# Mutating a nanobody against a DUF4031 domain-containing protein

Target, a DUF4031 domain-containing protein: MTVYIDPPTWPGHGRMWSHLVSDVSFEELHAFAARIGCPPRAFERDHYDVPEAHYADAVRAGAKEVGSKEIVRRITAAGLRRPKGRPAPSLPASTAPSASV

Starting nanobody: QVQLQESGGGLVQAGGSLRLSCAASAADFRLYSVGWYRQAPGKERAAAAAADSDGSTYAADSVKGRFTISRDNAKNTVYLQMNSLKPEDTAVYYCAAHHRSDPFMAYWGQGTQVTVSS

Here is the predicted structure of the unmutated complex.
Amino acid sequence: MTVYIDPPTWPGHGRMWSHLVSDVSFEELHAFAARIGCPPRAFERDHYDVPEAHYADAVRAGAKEVGSKEIVRRITAAGLRRPKGRPAPSLPASTAPSASV
Amino acid sequence: QVQLQESGGGLVQAGGSLRLSCAASAADFRLYSVGWYRQAPGKERAAAAAADSDGSTYAADSVKGRFTISRDNAKNTVYLQMNSLKPEDTAVYYCAAHHRSDPFMAYWGQGTQVTVSS
């Protein structure tokens, strides 16, 4: 079981937040989050948002403290990264413009 | 890509005041949360104050009542008014900006030194 958390340095809604992830599965992540009392609404595609006030609880429950770049690397390598996407640019059909822009 | 430039640091006596500025090069600045972080010698970097894109603010307990954060979206700038400064406020102060749509990406300034002498 490998669950990771970054420091609570991400501002939002007047609070500071951490990201809680698993590099194994979303099932592991949901089970861990439930154990530490994270509400289901705190889940955002590939992580839970954990407020600063509950950061120590997550670490005590076994989450490994890592940096945010390491979180992204690990969940990407595990195939679990689900970024907020901007819409992909539309591709022209088979006739891409030849002019440099 | 967002570039941030801090200014306003310096040497000040305990009880004094400083005003830090963080100027940002971002077209959609109003969609960023901007925070001030500080790192004292031998310590980890910690959040001091932040101004969210929705107008809410955060201040760490150690600075509440003494530091006031404000933002001017027209000037792409966030300010930290630091009053009643103490020697333990001595640190390098960094601003960092985070776009609401990218939860893992922050842009950092280079830092400005604040030194509070007793």

Numbering is sequential along each chain and follows no antibody scheme. All structures and effects on binding described here are inferred by computation, not observed in experiments.

The site has two parts. The target stretch from Thr9 to Met16 meets the binder's CDR1, CDR2, part of CDR3 and nearby framework. Binder Phe104, in CDR3, rests in a pocket that combines the target's nonpolar Ile71 and Val72 with its polar His19, His47 and Arg81. Each step mutates the working design, meaning the best binder so far.

## Step 1: D52F

Binder Asp52, in CDR2, lies against target Gly12 and hydrogen-bonds to the backbone of His13. Set against the working design, the D52F variant is predicted to bind far more weakly, so Asp52 stays.

The variant cannot be placed reliably on the target. A likely reason is that the exposed backbone of this loop needs a polar partner, and a bulky phenyl ring offers it no hydrogen bond.

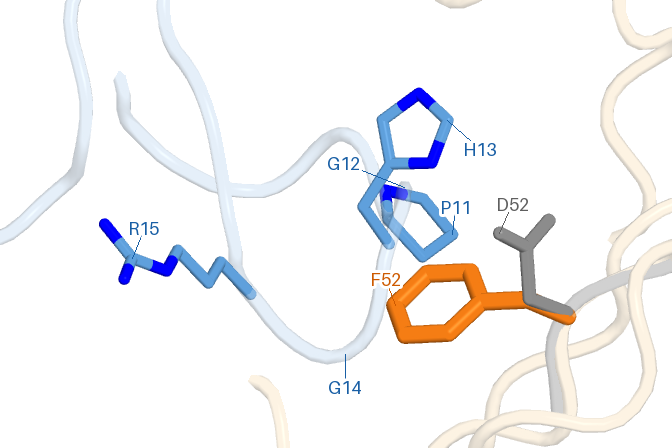
D52F beside target Gly12, His13 and Gly14, with the old side chain gray, the new one orange and target residues blue. Only one of the repeated predictions is pictured each time, with dashes for its possible hydrogen bonds; only those that persist from model to model count as bonds in the text.

## Step 2: H98F/P103H

Both mutations are in CDR3. Binder His98 touches target Trp10, while binder Pro103 touches target His47 and hydrogen-bonds through its backbone to His19. In the prediction, H98F/P103H appears beneficial to binding, and it becomes the working design.

Phe98 spreads over target Thr9, Trp10 and Pro11, and His103 meets target Trp10 and hydrogen-bonds to His19. Fuller ring packing around Trp10 may explain the gain, though neither mutation can be credited alone.

Elsewhere, binder Asp102 gains a salt bridge to target Arg81, binder Ser33 a hydrogen bond to the target's Pro11 backbone, and binder Tyr37 a contact with target Met16. Binder Ser56 and Tyr58 lose their hydrogen bonds to target Gly14 and Glu52, respectively, and binder Ala106 leaves Trp10.

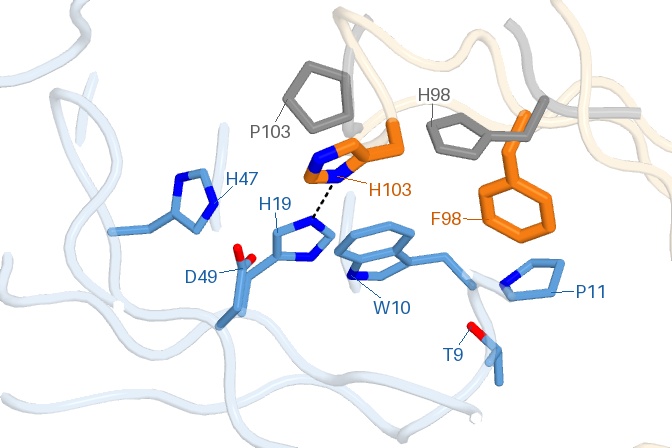
H98F/P103H with target Thr9, Trp10, Pro11, His19 and His47.

## Step 3: Y58N

Binder Tyr58, in CDR2, lies along target Gly14, Arg15 and Met16. Introduced into the working design, Y58N is predicted to loosen binding greatly, and it is dropped.

No dependable model of the complex emerges. Asparagine is probably too short and polar to replace the broad face that the tyrosine ring presents to this stretch.

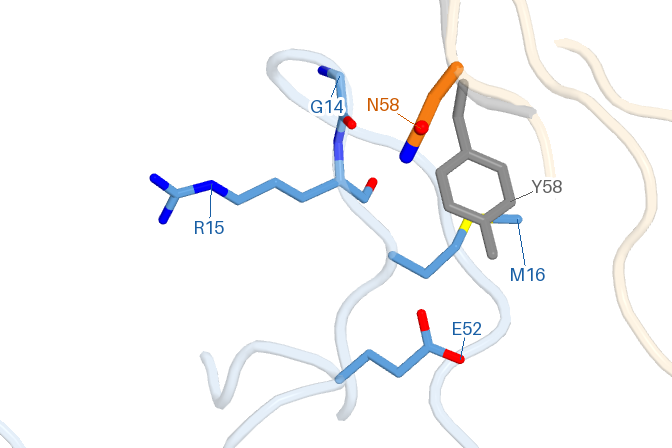
Y58N with target Gly14, Arg15, Met16 and Glu52.

## Step 4: H103L

Binder His103 sits against target Trp10 and His19, hydrogen-bonding to the latter. Of the working design and the H103L variant, the better predicted binder is the working design, by a wide margin.

The variant's position on the target is uncertain. Leucine has neither histidine's hydrogen-bonding ring nor the earlier proline's ability to stiffen the loop, which may be why it suits the position poorly.

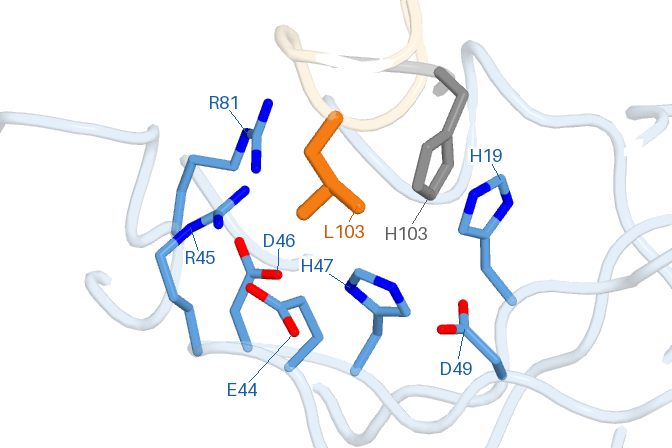
H103L with target His19, Asp46, His47 and Asp49.

## Step 5: A50L/F104S

Binder Ala50, in CDR2, touches target Pro11, and binder Phe104 is surrounded by target His19, Val21, His47, Ile71, Val72 and Arg81. A50L/F104S is expected to leave the binder holding the target far less tightly, so neither mutation is kept.

The modelled complex is too uncertain to read contacts from. Serine could leave the pocket largely empty and leucine could crowd Pro11, but this step does not separate the two effects.

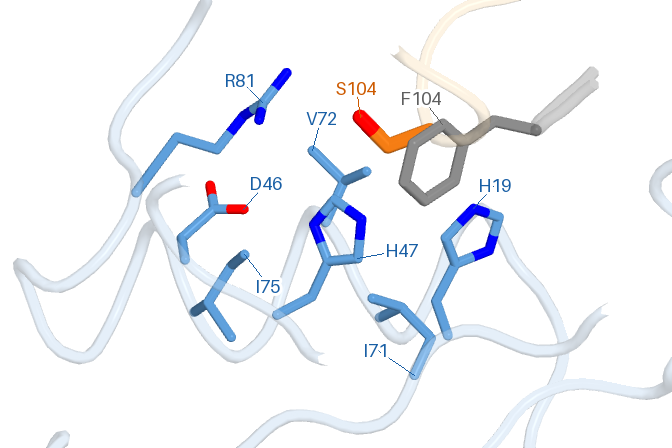
F104S with target His19, His47, Ile71, Val72 and Arg81.

## Step 6: F104H

Here binder Phe104 changes alone, exchanging the phenyl ring in the pocket for an imidazole. The binder bearing F104H falls far short of the working design in predicted binding, and Phe104 stays.

No convincing binding mode is found. A flat ring alone seems insufficient: histidine is smaller and more polar, and is probably a poor partner for target Ile71 and Val72.

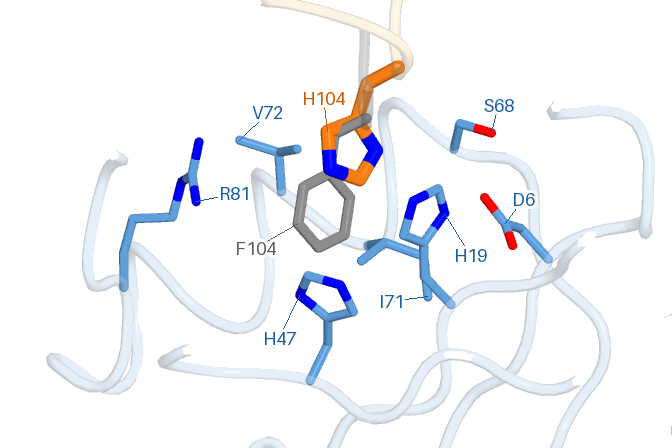
F104H with target His19, His47, Ser68, Ile71 and Val72.

## Step 7: F98V/F104M

Binder Phe98 covers target Thr9 to Pro11, and binder Phe104 occupies the pocket. Compared with the working design, the F98V/F104M variant binds much more weakly in the prediction and is set aside.

It has no well-defined placement. Both replacements are hydrophobic, which suggests that size or shape also matters at one position or both.

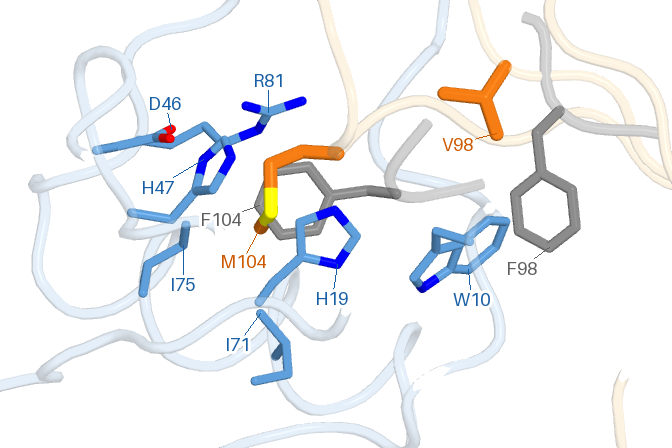
F98V/F104M with target Trp10, His19, His47 and Ile71.

## Step 8: F98Y/F104L

The same binder residues change, Phe98 beside target Trp10 and Phe104 in the pocket. As modelled, F98Y/F104L appears detrimental to binding, and both phenylalanines are retained.

Tyr98 preserves the packing and adds hydrogen bonds to target Thr9, including its backbone. Leu104 reaches only target His19 and Val72, giving up Val21, His47, Ile71 and Arg81. The emptier pocket plausibly outweighs the new bonds, although neither mutation is tested alone.

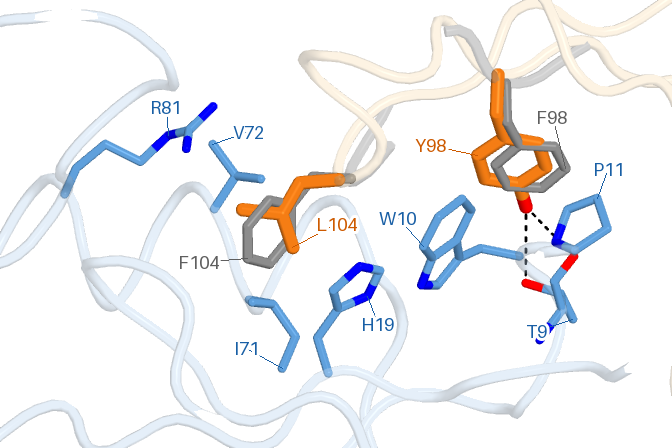
F98Y/F104L with target Thr9, Trp10, Pro11, His19 and Val72.

## Step 9: S33T/D52R

Binder Ser33, in CDR1, touches target Pro11 and hydrogen-bonds to its backbone. Binder Asp52 now bonds to the backbone of both target His13 and Gly14. Built into the working design, S33T/D52R sharply loosens computed binding and is not carried forward.

The variant does not settle into a reliable complex. Arginine may be too long for the space beside the loop, or threonine's extra methyl may crowd Pro11.

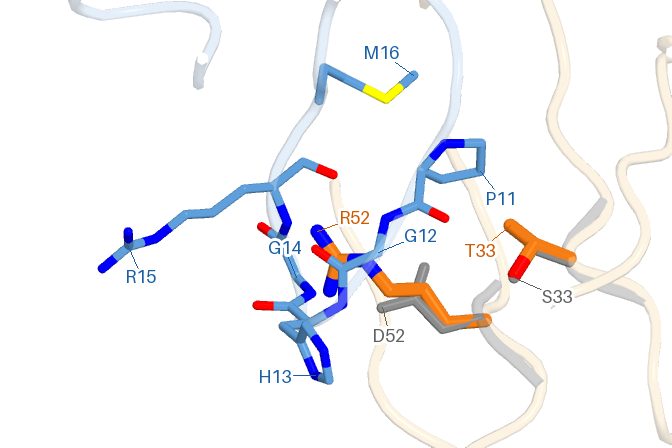
S33T/D52R with target Pro11, Gly12, His13 and Gly14.

## Step 10: D52H

Binder Asp52 rests on target Gly12 while holding the backbone of His13 and Gly14. Between the working design and the D52H variant, the prediction favors the working design.

His52 lies against target Pro11 and Gly12 but makes neither backbone bond. Binder Ser56 regains its bond to target Gly14, apparently without making up the difference. Together with D52F, this suggests that a compact carboxylate suits the loop better than a ring, even a polar one.

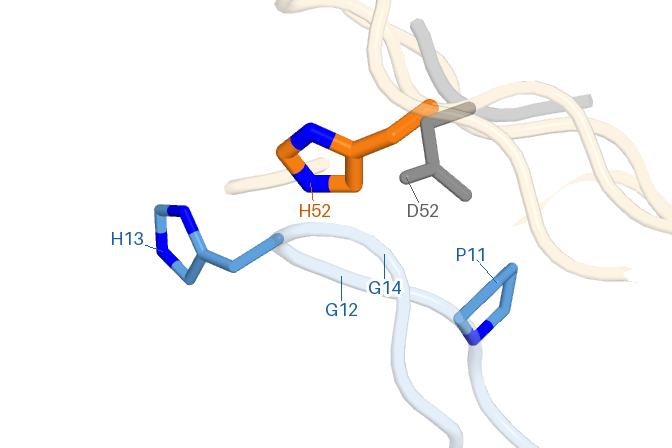
D52H with target Pro11, Gly12, His13 and Gly14.

## Step 11: Y58T/F98A

Binder Tyr58 covers target Gly14 to Met16, and binder Phe98 covers target Thr9 to Pro11. Y58T/F98A is predicted to leave the binder attached far less tightly, so both rings stay.

No trustworthy contacts can be assigned. Removing aromatic surface from both ends of this stretch probably costs much of its packing, though each mutation's share is unknown.

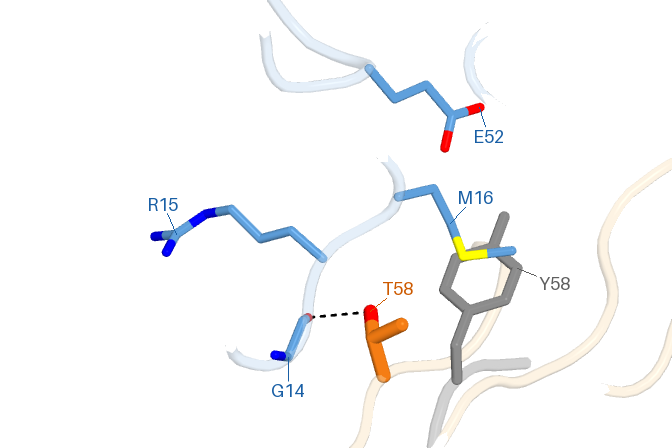
Y58T with target Gly14, Arg15, Met16 and Glu52.

## Step 12: F104N

Binder Phe104, whose neighbors include target Val21, Ile71 and Val72, becomes a small amide. The binder bearing F104N is computed to perform far below the working design and is discarded.

Its binding mode is unresolved. As with histidine, the likely problem is too little nonpolar bulk for the pocket.

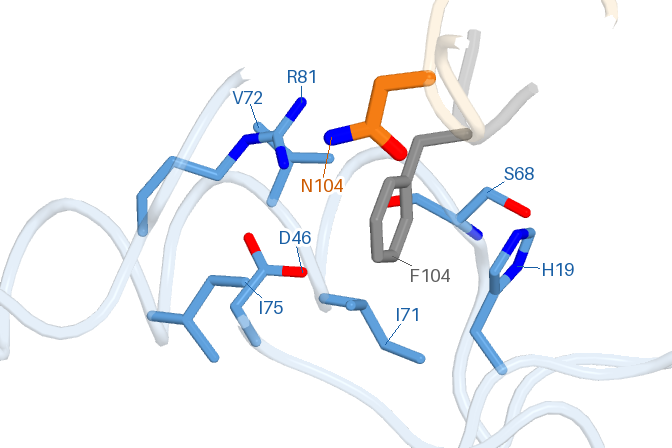
F104N with target His19, Asp46, Ile71, Val72 and Ile75.

## Step 13: F104Y

Binder Phe104 touches the pocket's polar His19, His47 and Arg81 as well as its nonpolar wall, and this mutation adds a hydroxyl to the ring. Against the working design, the F104Y variant is predicted to bind more tightly and takes its place.

Tyr104 keeps the pocket contacts apart from target Val21. It also hydrogen-bonds to target Asp46 and His47 and, through its own backbone, to Ser68. Tyrosine seems to satisfy both sides of the pocket, with a full ring for the wall and a hydroxyl for the polar residues.

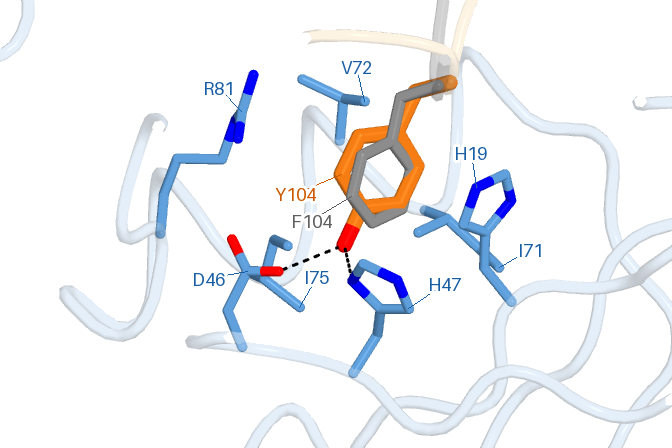
F104Y with target His19, Asp46, His47, Ile71 and Val72.

## Step 14: T57I

Binder Thr57, in CDR2, only grazes target Gly14. T57I appears inconsequential for predicted binding, and the working design keeps threonine.

Ile57 is just as peripheral, so the change in polarity probably has little to act on.

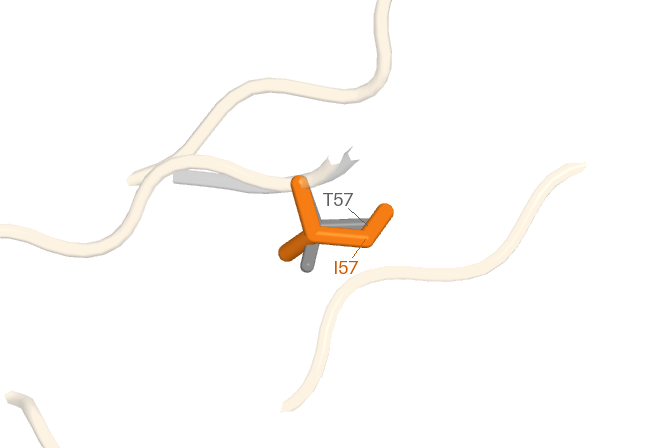
T57I, with no target residue near enough to be drawn.

## Step 15: A50W/S56L

In CDR2, the binder's small Ala50 and Ser56 touch target Pro11 and His13, respectively. Engineered into the working design, A50W/S56L greatly weakens modelled binding, and both small residues stay.

The variant cannot be positioned with confidence. Extra bulk may push CDR2 off the target loop. Both variants that enlarge Ala50 fare poorly, but each carries a second mutation, so a size limit there remains an inference.

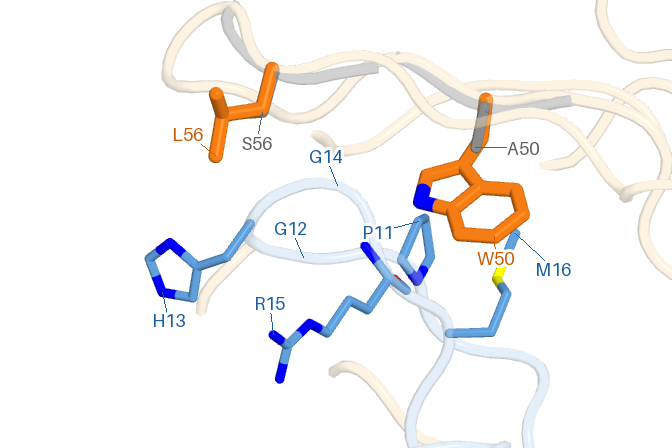
A50W/S56L with target Pro11, Gly12, His13 and Met16.

## Step 16: S101D

Binder Ser101, in CDR3, lies against target Lys84. Of the working design and the S101D variant, the better predicted binder is the variant, which is carried forward.

Asp101 keeps that contact and adds a salt bridge to Lys84, while its backbone hydrogen-bonds to target Arg45. Binder Tyr104 also reaches target Ile75. Charge pairing is the likely benefit, since binder Asp101 and Asp102 now face target Lys84 and Arg81.

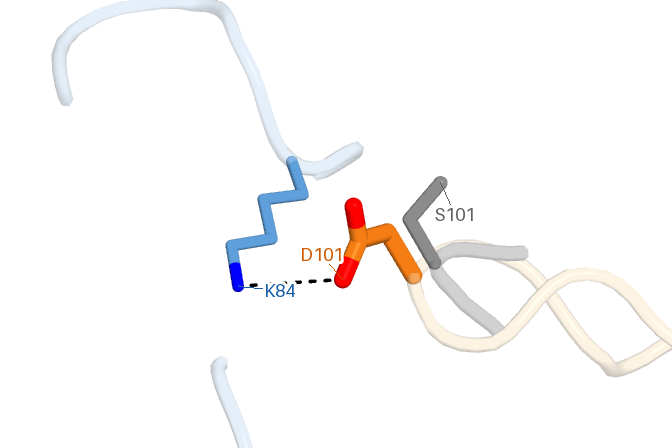
S101D with target Lys84.

## Step 17: Y58R/Y104F

Binder Tyr58 lies along target Gly14 to Met16, and binder Tyr104 fills the pocket, bonding to target Asp46 and His47. Y58R/Y104F is expected to leave binding far weaker, so both tyrosines are kept.

No reliable complex is obtained. Phenylalanine gives up the hydroxyl added in step 13, but earlier designs tolerate it. Arg58 may therefore contribute, by replacing a ring with a positive charge near target Arg15.

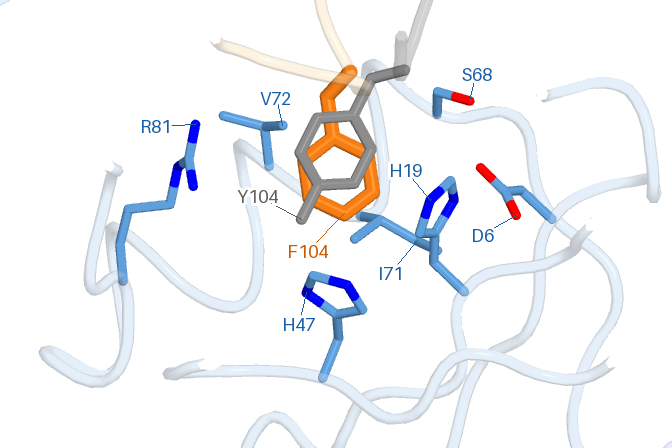
Y104F with target His19, His47, Ser68, Ile71 and Val72.

## The H98F/S101D/P103H/F104Y design

The best design overall comes from step 16: QVQLQESGGGLVQAGGSLRLSCAASAADFRLYSVGWYRQAPGKERAAAAAADSDGSTYAADSVKGRFTISRDNAKNTVYLQMNSLKPEDTAVYYCAAFHRDDHYMAYWGQGTQVTVSS

Its mutations all lie in CDR3. It is predicted to bind far better than the starting nanobody, with moderate confidence in the modelled interface.

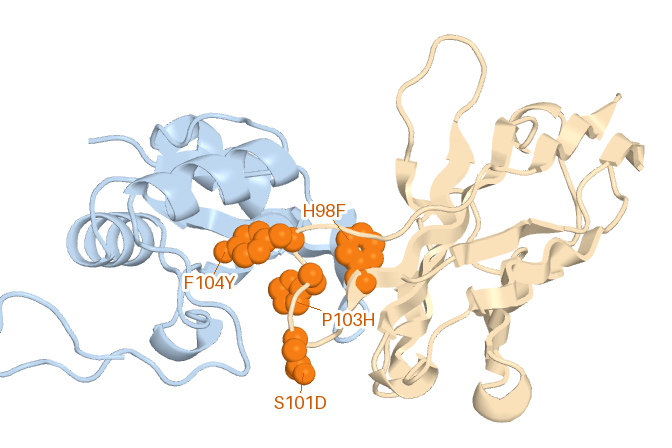
The whole final complex, with the target pale blue, the binder pale orange and the side chains that differ from the start as orange spheres.

## What this target wants from a binder

The predictions favor a CDR3 that combines rings with negative charge. Tyrosine is the best residue tried at binder position 104, where it packs against target Ile71, Val72 and Ile75 and bonds to Asp46 and His47. Binder Phe98 and His103 are favored as a pair around target Trp10, with the histidine also bonding to target His19. Aspartates at binder positions 101 and 102 complement target Lys84 and Arg81.

Along target Pro11 to Met16, the predictions favor keeping binder Asp52 for backbone hydrogen bonding and Tyr58 for broad packing. Small residues at binder positions 33, 50 and 56 look prudent, though the evidence comes only from paired mutations, and position 57 accepts threonine or isoleucine.

The binder changes that the predictions disfavor are smaller or non-aromatic side chains at 104, leucine at 103, bulky replacements for Asp52, and loss of the ring at 58.